Substitutions in a minibinder against a DUF2493 domain-containing protein

Target, a DUF2493 domain-containing protein from Alcanivoracaceae: MDSNRVLICGGEAGGSPHACLKALGQLLSLRKIDVALIHGGHPHAETAQRWAVSNGIDHIVYALNVRRHGDNAWRHLNRLLIEHGNPDGIVALNGGQGIDHLLRLAVREGIPVWKPYGSKVTDL

Starting minibinder: MIEVDRAKVSNSRGEKSVTIIAEIDGRLVRLEIPEEERPKLKPSSSGSKARGVYRLPVDGKRYVEVEVEFTNEPFPKAYLRL

Co-folded model of the target and the binder:
Amino acid sequence: MDSNRVLICGGEAGGSPHACLKALGQLLSLRKIDVALIHGGHPHAETAQRWAVSNGIDHIVYALNVRRHGDNAWRHLNRLLIEHGNPDGIVALNGGQGIDHLLRLAVREGIPVWKPYGSKVTDL
Amino acid sequence: MIEVDRAKVSNSRGEKSVTIIAEIDGRLVRLEIPEEERPKLKPSSSGSKARGVYRLPVDGKRYVEVEVEFTNEPFPKAYLRL
Repeated sequence: MDSNRVLICGGEAGGSPHACLKALGQLLSLRKIDVALIHGGHPHAETAQRWAVSNGIDHIVYALNVRRHGDNAWRHLNRLLIEHGNPDGIVALNGGQGIDHLLRLAVREGIPVWKPYGSKVTDL
Repeated sequence: MIEVDRAKVSNSRGEKSVTIIAEIDGRLVRLEIPEEERPKLKPSSSGSKARGVYRLPVDGKRYVEVEVEFTNEPFPKAYLRL
């Protein structure tokens, strides 16, 4: 796969940045990442950004837009990540607001999902 | 005012650009504002703010103006000026 775009999302409020970094390190050991797409509304977004910089990975952080979309902000950001971001794969940490909706979009679009700390996904 | 979506594009050297993303006439359109085209922040008692007006291409012939307010926050605020 010559251009591999990976969406990084999820994370629980107050969760450990170390767990995020460990998962991302494992991801790098398993596959090439050309662009990291980062869910800007999830707790580990800043950690993922710093990780991408440290590893020389181009990345795009998508901002949550509560002012524009109100109660629909999370669903709208999820659609933007899929439709504009066009990921080839998703790394989903445990938790994160709207994560179930994002993962349902991924199933619909045929995008593989890896959950390093959650339920095992057989086809990642 | 109609606020639009934003994304921040970065490479190994740091922030490269801010992408403004909007849906206009059923189309998802975007404008990338490179770091060198950002207005510089001024120190102030109300916090540093800088504004620019940019043209967002809708198709090969039309533009919509977007006002972008840069601050010390991670993402700027951006609005269509219709």

All structures, and all judgments of whether binding rose, fell or held, were computed rather than measured.

1. R6V/S10V, in the binder's first strand, was predicted to improve binding and became the current lead. Both positions kept their backbone hydrogen bonds, to target Ala63 and His59 respectively. Binder Ser12 gained hydrogen bonds to target Asp58, while binder Asp5 lost one to target Asn65. Valine favors strand geometry and may have steadied the pairing, though neither substitution was tested alone.

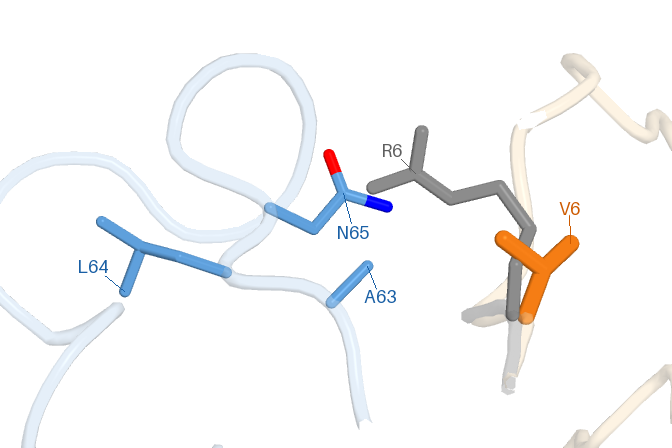
R6V beside target Ala63, Leu64 and Asn65, with the old side chain gray, the new one orange and target residues blue. These views use one predicted model apiece and draw its polar contacts as dashes; the text follows the consensus of the predictions, so the two can differ.

2. A7V, in the same strand, gave far lower predicted affinity than the current lead. The alanine had rested against target Tyr62, and with valine the binder could not be placed reliably. A side chain that branches so near the backbone may not fit there.

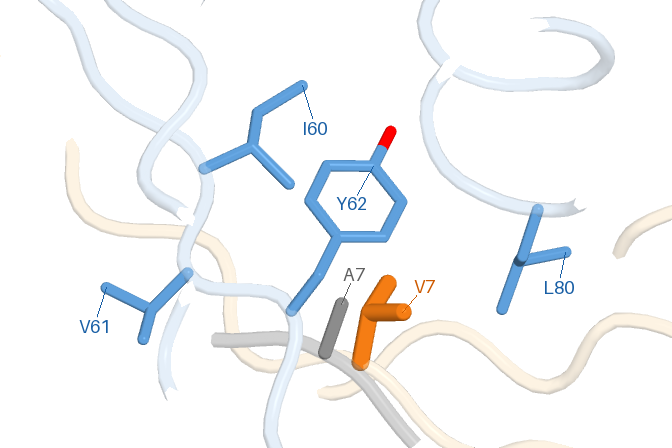
A7V with target Ile60, Val61, Tyr62 and Leu80.

3. For K8Q/V10I, the predicted effect was negative. Both first-strand positions still paired with the target backbone, at Val61 and His59. Toward the binder's N-terminus, however, Glu3 no longer lay against target Arg67, and binder Val4 and Val6 lost backbone hydrogen bonds to target Asn65 and Ala63, suggesting that this end had loosened.

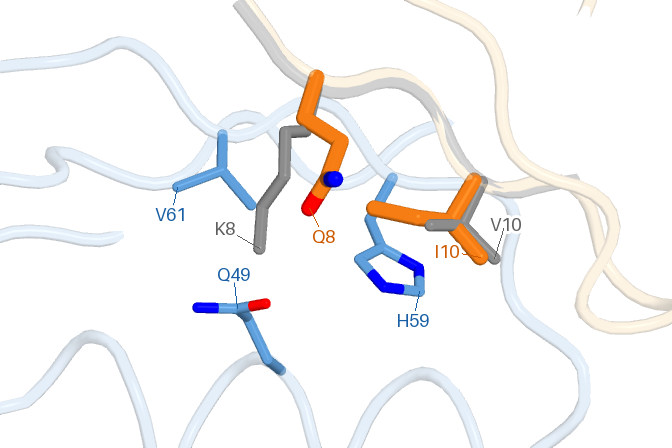
K8Q/V10I near target Gln49, His59 and Val61.

4. K8Q alone was also predicted to impair binding. Its backbone bond to target Val61 survived, but the same binder Glu3 and Val4 contacts disappeared, along with a bond from binder Ser12 to target Asp58. Glutamine was thus unfavorable even without V10I, perhaps because lysine's charge or reach mattered.

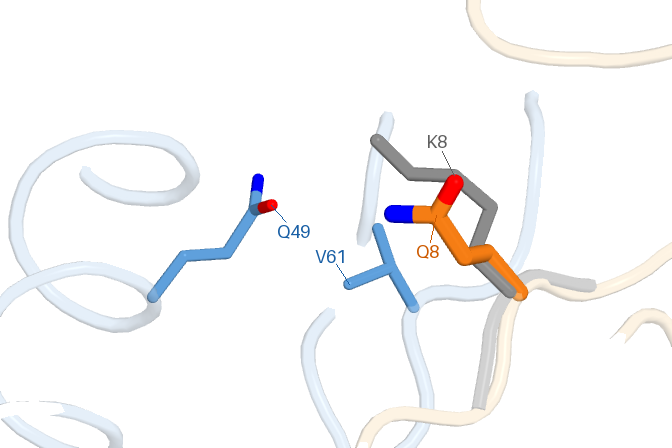
K8Q beside target Gln49 and Val61.

5. With K8Q/S12A, predicted affinity was lower. In the loop after the first strand, binder Ala12 still touched target Gly56 and kept a backbone bond to target Asp58, but lacked the hydroxyl for serine's other bond to that residue. Since K8Q was unfavorable alone, the cost of S12A remained unclear.

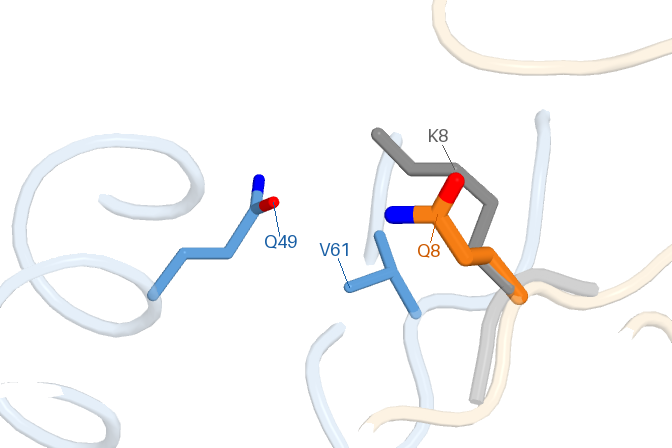
The K8Q substitution with target Gln49 and Val61.

6. S12A/F75V, in two binder loops, had a negative predicted effect. Position 12 again lost its side-chain bond to target Asp58, while binder Val75 met target Val61 and Ala63 as phenylalanine had, presumably burying less surface. Among other shifts, binder Ile21 left target Tyr62 and binder Glu3 lost its backbone bond to target Arg68. Either substitution could have been responsible.

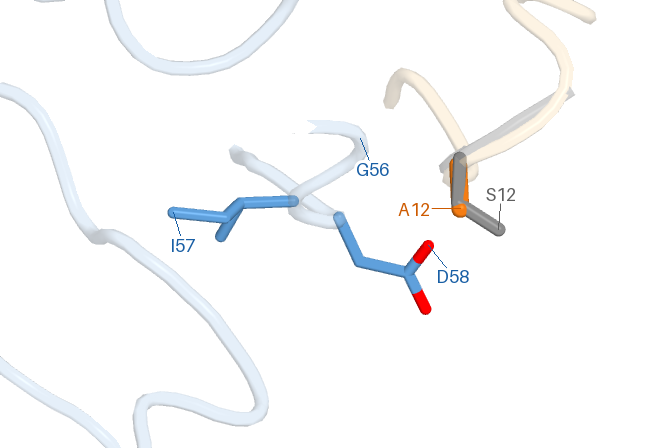
S12A alongside target Gly56, Ile57 and Asp58.

7. I21V, in the binder's second strand, was predicted to impair binding. Isoleucine had sat against target Tyr62, Leu80 and His84, bridging a strand and a helix. The valine design gave no dependable model of the complex, so it is only an inference that being one carbon shorter left this patch underfilled.

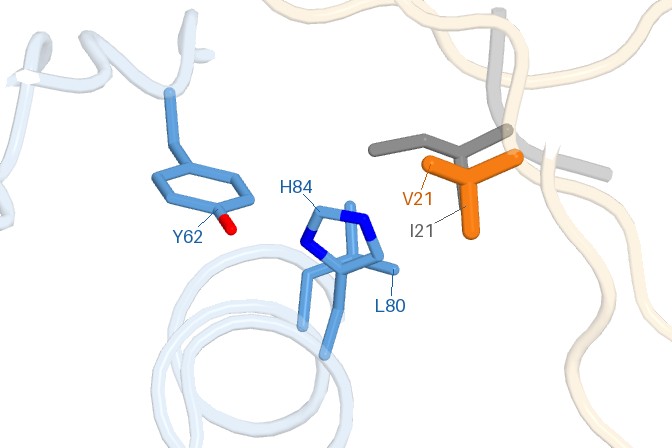
I21V facing target Tyr62, Leu80 and His84.

8. K8L/I21T lowered predicted affinity. Binder Leu8 preserved the backbone bond to target Val61, but binder Thr21 only grazed target Leu80 and no longer reached Tyr62 or His84. A small polar residue seems poorly suited to that largely hydrophobic patch, although removing the lysine may also have contributed.

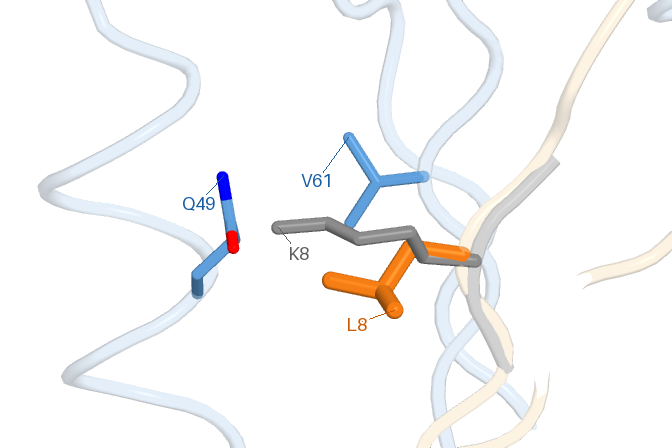
K8L near target Gln49 and Val61.

9. V9R, in the first strand, was predicted to improve binding greatly, and it joined R6V/S10V in the current lead. Valine had only touched target Ile60. Arginine kept that contact and added a salt bridge to target Asp58, as suits a long aliphatic stem with a positive tip. This apparently outweighed the loss of binder Ser12's contacts with target Gly56 and Asp58.

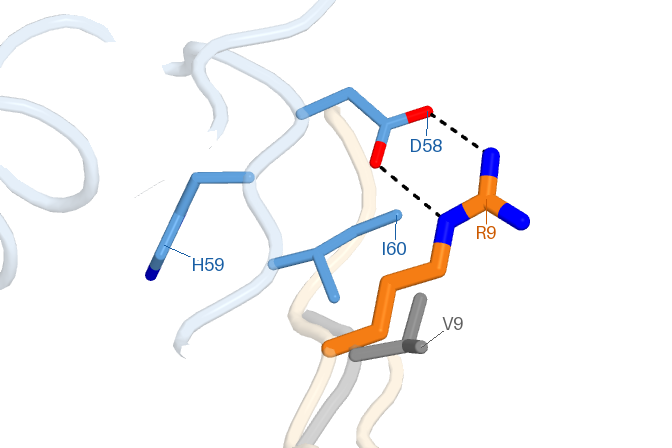
V9R with target Asp58, His59 and Ile60.

10. The predicted effect of F75W/K77Q was negative. Binder Trp75 covered target Val61 and Ala63 as phenylalanine had. In the binder's sixth strand, Lys77 had lain against the similarly charged target Arg67, and glutamine formed a hydrogen bond there instead. These seemingly harmless changes did not explain the result, though binder Val4 also lost its backbone bond to target Asn65.

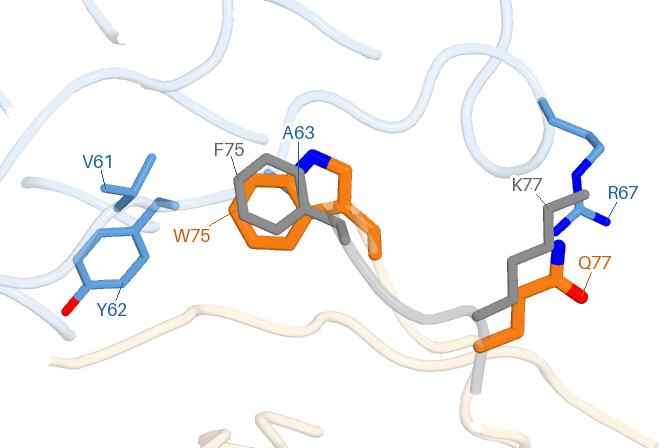
F75W/K77Q beside target Val61, Tyr62, Ala63 and Arg67.

11. R9Y/K77D was predicted to impair binding severely, and no trustworthy bound arrangement emerged. Tyrosine could not reproduce binder Arg9's salt bridge to target Asp58, which is one plausible cause. Binder Asp77 might have been expected to complement target Arg67, but its own effect could not be separated.

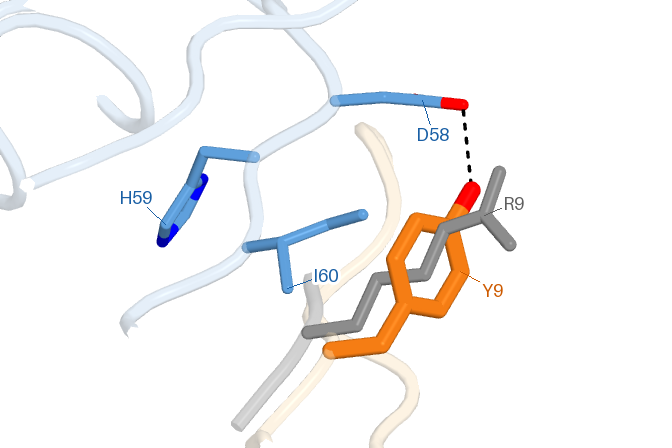
R9Y near target Asp58, His59 and Ile60.

12. T19I/R30D gave higher predicted affinity, and both substitutions were carried into the current lead. In the binder's second strand, Thr19 had made no consistent contact, whereas isoleucine reached target Ile60. In its third strand, Asp30 touched and hydrogen-bonded to target His84, as arginine had. Added hydrophobic burial, a better electrostatic partner for the histidine, or both could account for the gain.

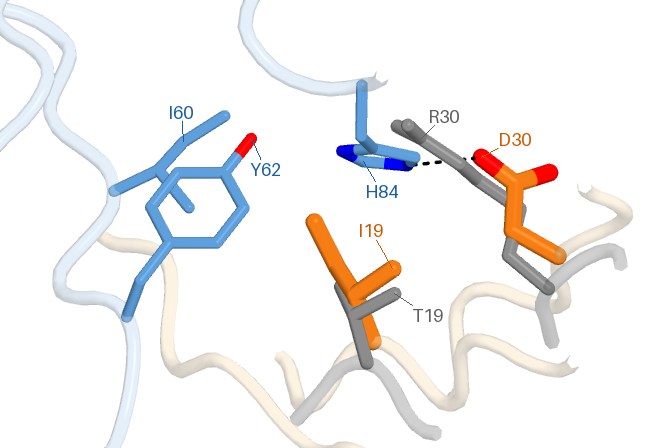
T19I/R30D with target Ile60, Tyr62 and His84.

13. K77R left predicted affinity essentially unchanged, so the current lead kept lysine. Either residue lay against target Arg67 and put a positive charge near it, consistent with a conservative exchange. Elsewhere, binder Phe75 picked up target Tyr62, while binder Asp5 lost its bond to target His69.

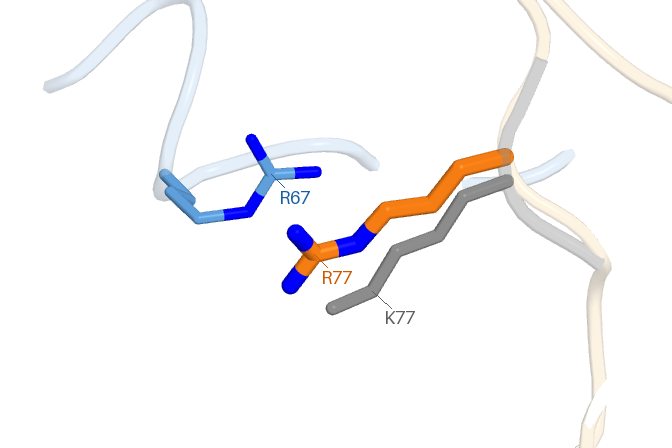
K77R next to target Arg67.

14. For R9H, the predicted effect was about neutral, and arginine was retained. Histidine traded the salt bridge to target Asp58 for a hydrogen bond and close packing, and still touched target Ile60. Engaging both residues may therefore matter more than carrying a full positive charge.

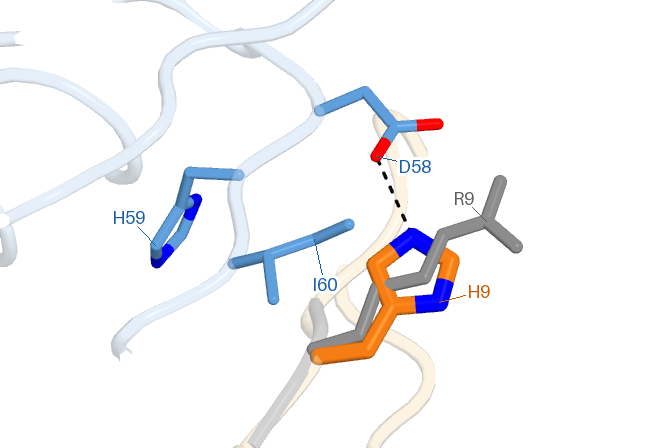
R9H beside target Asp58, His59 and Ile60.

15. A7M was predicted to impair binding. Methionine reached target Val61 as well as Tyr62, but binder Ile21 lost contact with that tyrosine and binder Val6 lost its backbone bond to target Ala63. Together with A7V, this suggested that extra bulk at position 7 crowds the neighboring interactions.

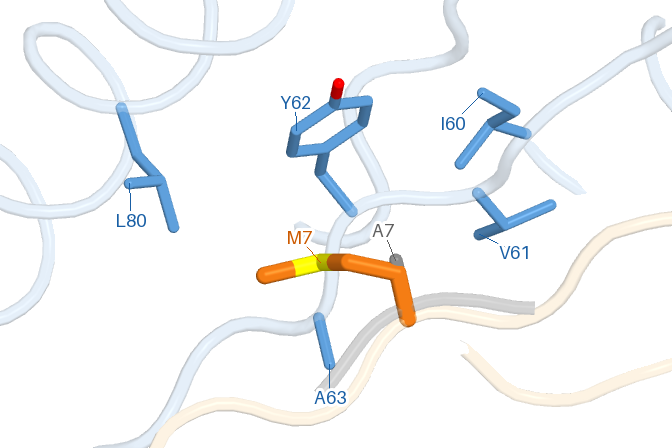
A7M among target Ile60, Val61, Tyr62, Ala63 and Leu80.

16. With D5Y/I21M, predicted affinity was much lower. In the binder's first strand, Asp5 had hydrogen-bonded to target His69 and His76; tyrosine touched both but bonded only to His76. Binder Met21 kept target Leu80 and His84 but missed Tyr62. Binder Glu3 also lost its polar links to target Asn65, Arg67 and Arg68. Both sites appeared disturbed, so neither substitution could be singled out.

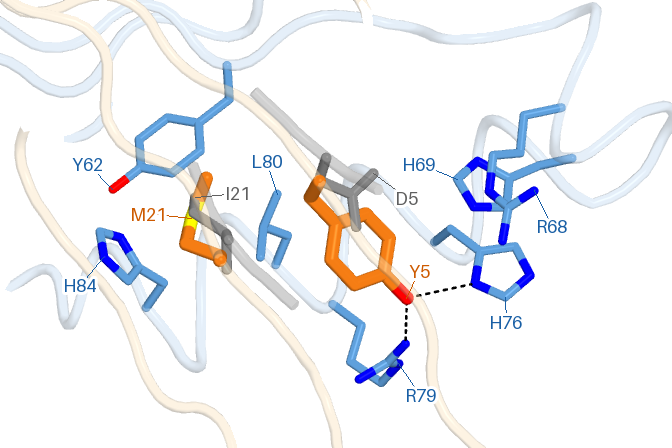
D5Y/I21M with target residues including Tyr62, His69, His76, Leu80 and His84.

17. K8M had a negative predicted effect. The backbone bond to target Val61 persisted and nothing else shifted, so the contacts offered no explanation. Glutamine, leucine and methionine all lack lysine's positive charge, which hints at a longer-range electrostatic role.

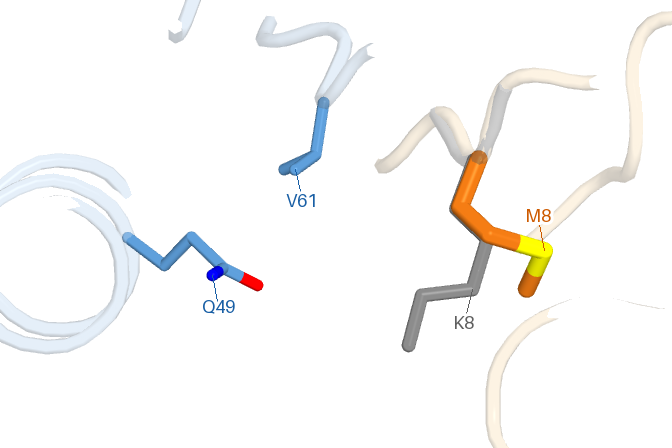
K8M alongside target Gln49 and Val61.

18. D5K/K77W was predicted to impair binding sharply. Binder Lys5 touched only target Leu80, giving up aspartate's bonds to target His69 and His76, and binder Trp77 lay against target Arg68 instead of Arg67. Binder Glu3 lost its salt bridge to target Arg67, and binder Val6 its pairing with target Ala63. Reversing a charge in this basic region probably hurt, though the tryptophan may have shared the blame.

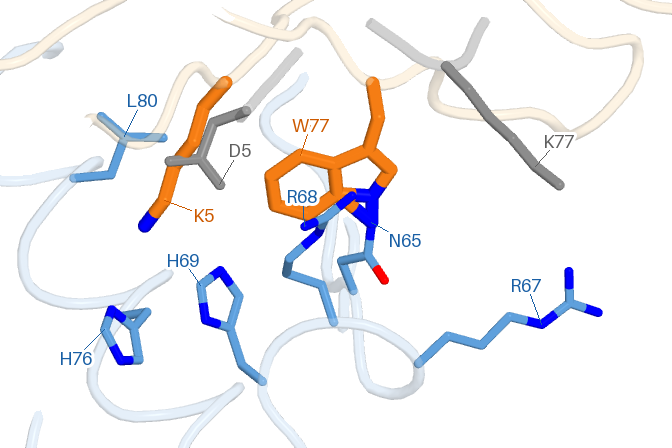
D5K/K77W near target Asn65, Arg67, Arg68, His69, His76 and Leu80.

The best overall was design 12, carrying R6V/V9R/S10V/T19I/R30D, with a confidently modelled interface and far higher predicted affinity than the start.

Its sequence: MIEVDVAKRVNSRGEKSVIIIAEIDGRLVDLEIPEEERPKLKPSSSGSKARGVYRLPVDGKRYVEVEVEFTNEPFPKAYLRL

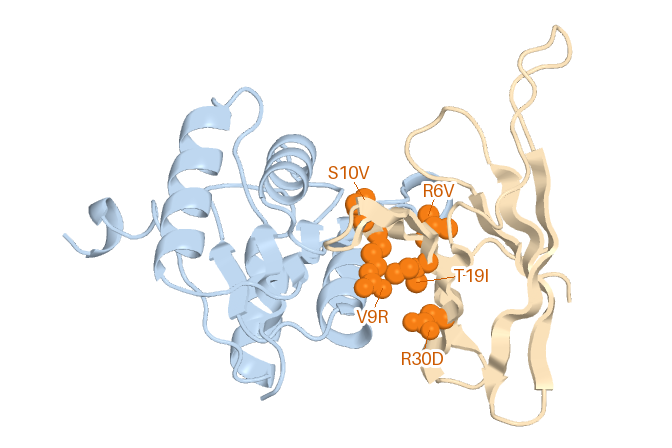
The whole final complex, with the target pale blue, the binder pale orange and side chains that differ from the start as orange spheres.

The predictions favor a binder strand whose backbone pairs with target Ala63, Val61 and His59 through positions 6, 8 and 10. Valines at 6 and 10 were favorable together, and lysine was preferred at 8. Between them, position 7 favored a small alanine against target Tyr62, and position 9 an arginine or histidine able to engage both target Asp58 and Ile60.

Around that strand, the favored design had hydrophobic side chains: binder Ile19 on target Ile60, binder Ile21 across target Tyr62, Leu80 and His84, and binder Phe75 on target Val61 and Ala63. Acidic residues faced the target's arginine and histidine side chains, with binder Glu3 at target Arg67, binder Asp5 at target His69 and His76, and binder Asp30, tested only together with Ile19, at target His84. Lysine and arginine served about equally at binder position 77.

The predictions argue against enlarging binder Ala7, neutralizing Lys8 or shortening Ile21. Less certainly, because the evidence came from paired substitutions, they also disfavor replacing binder Asp5 with a bulky or positive residue.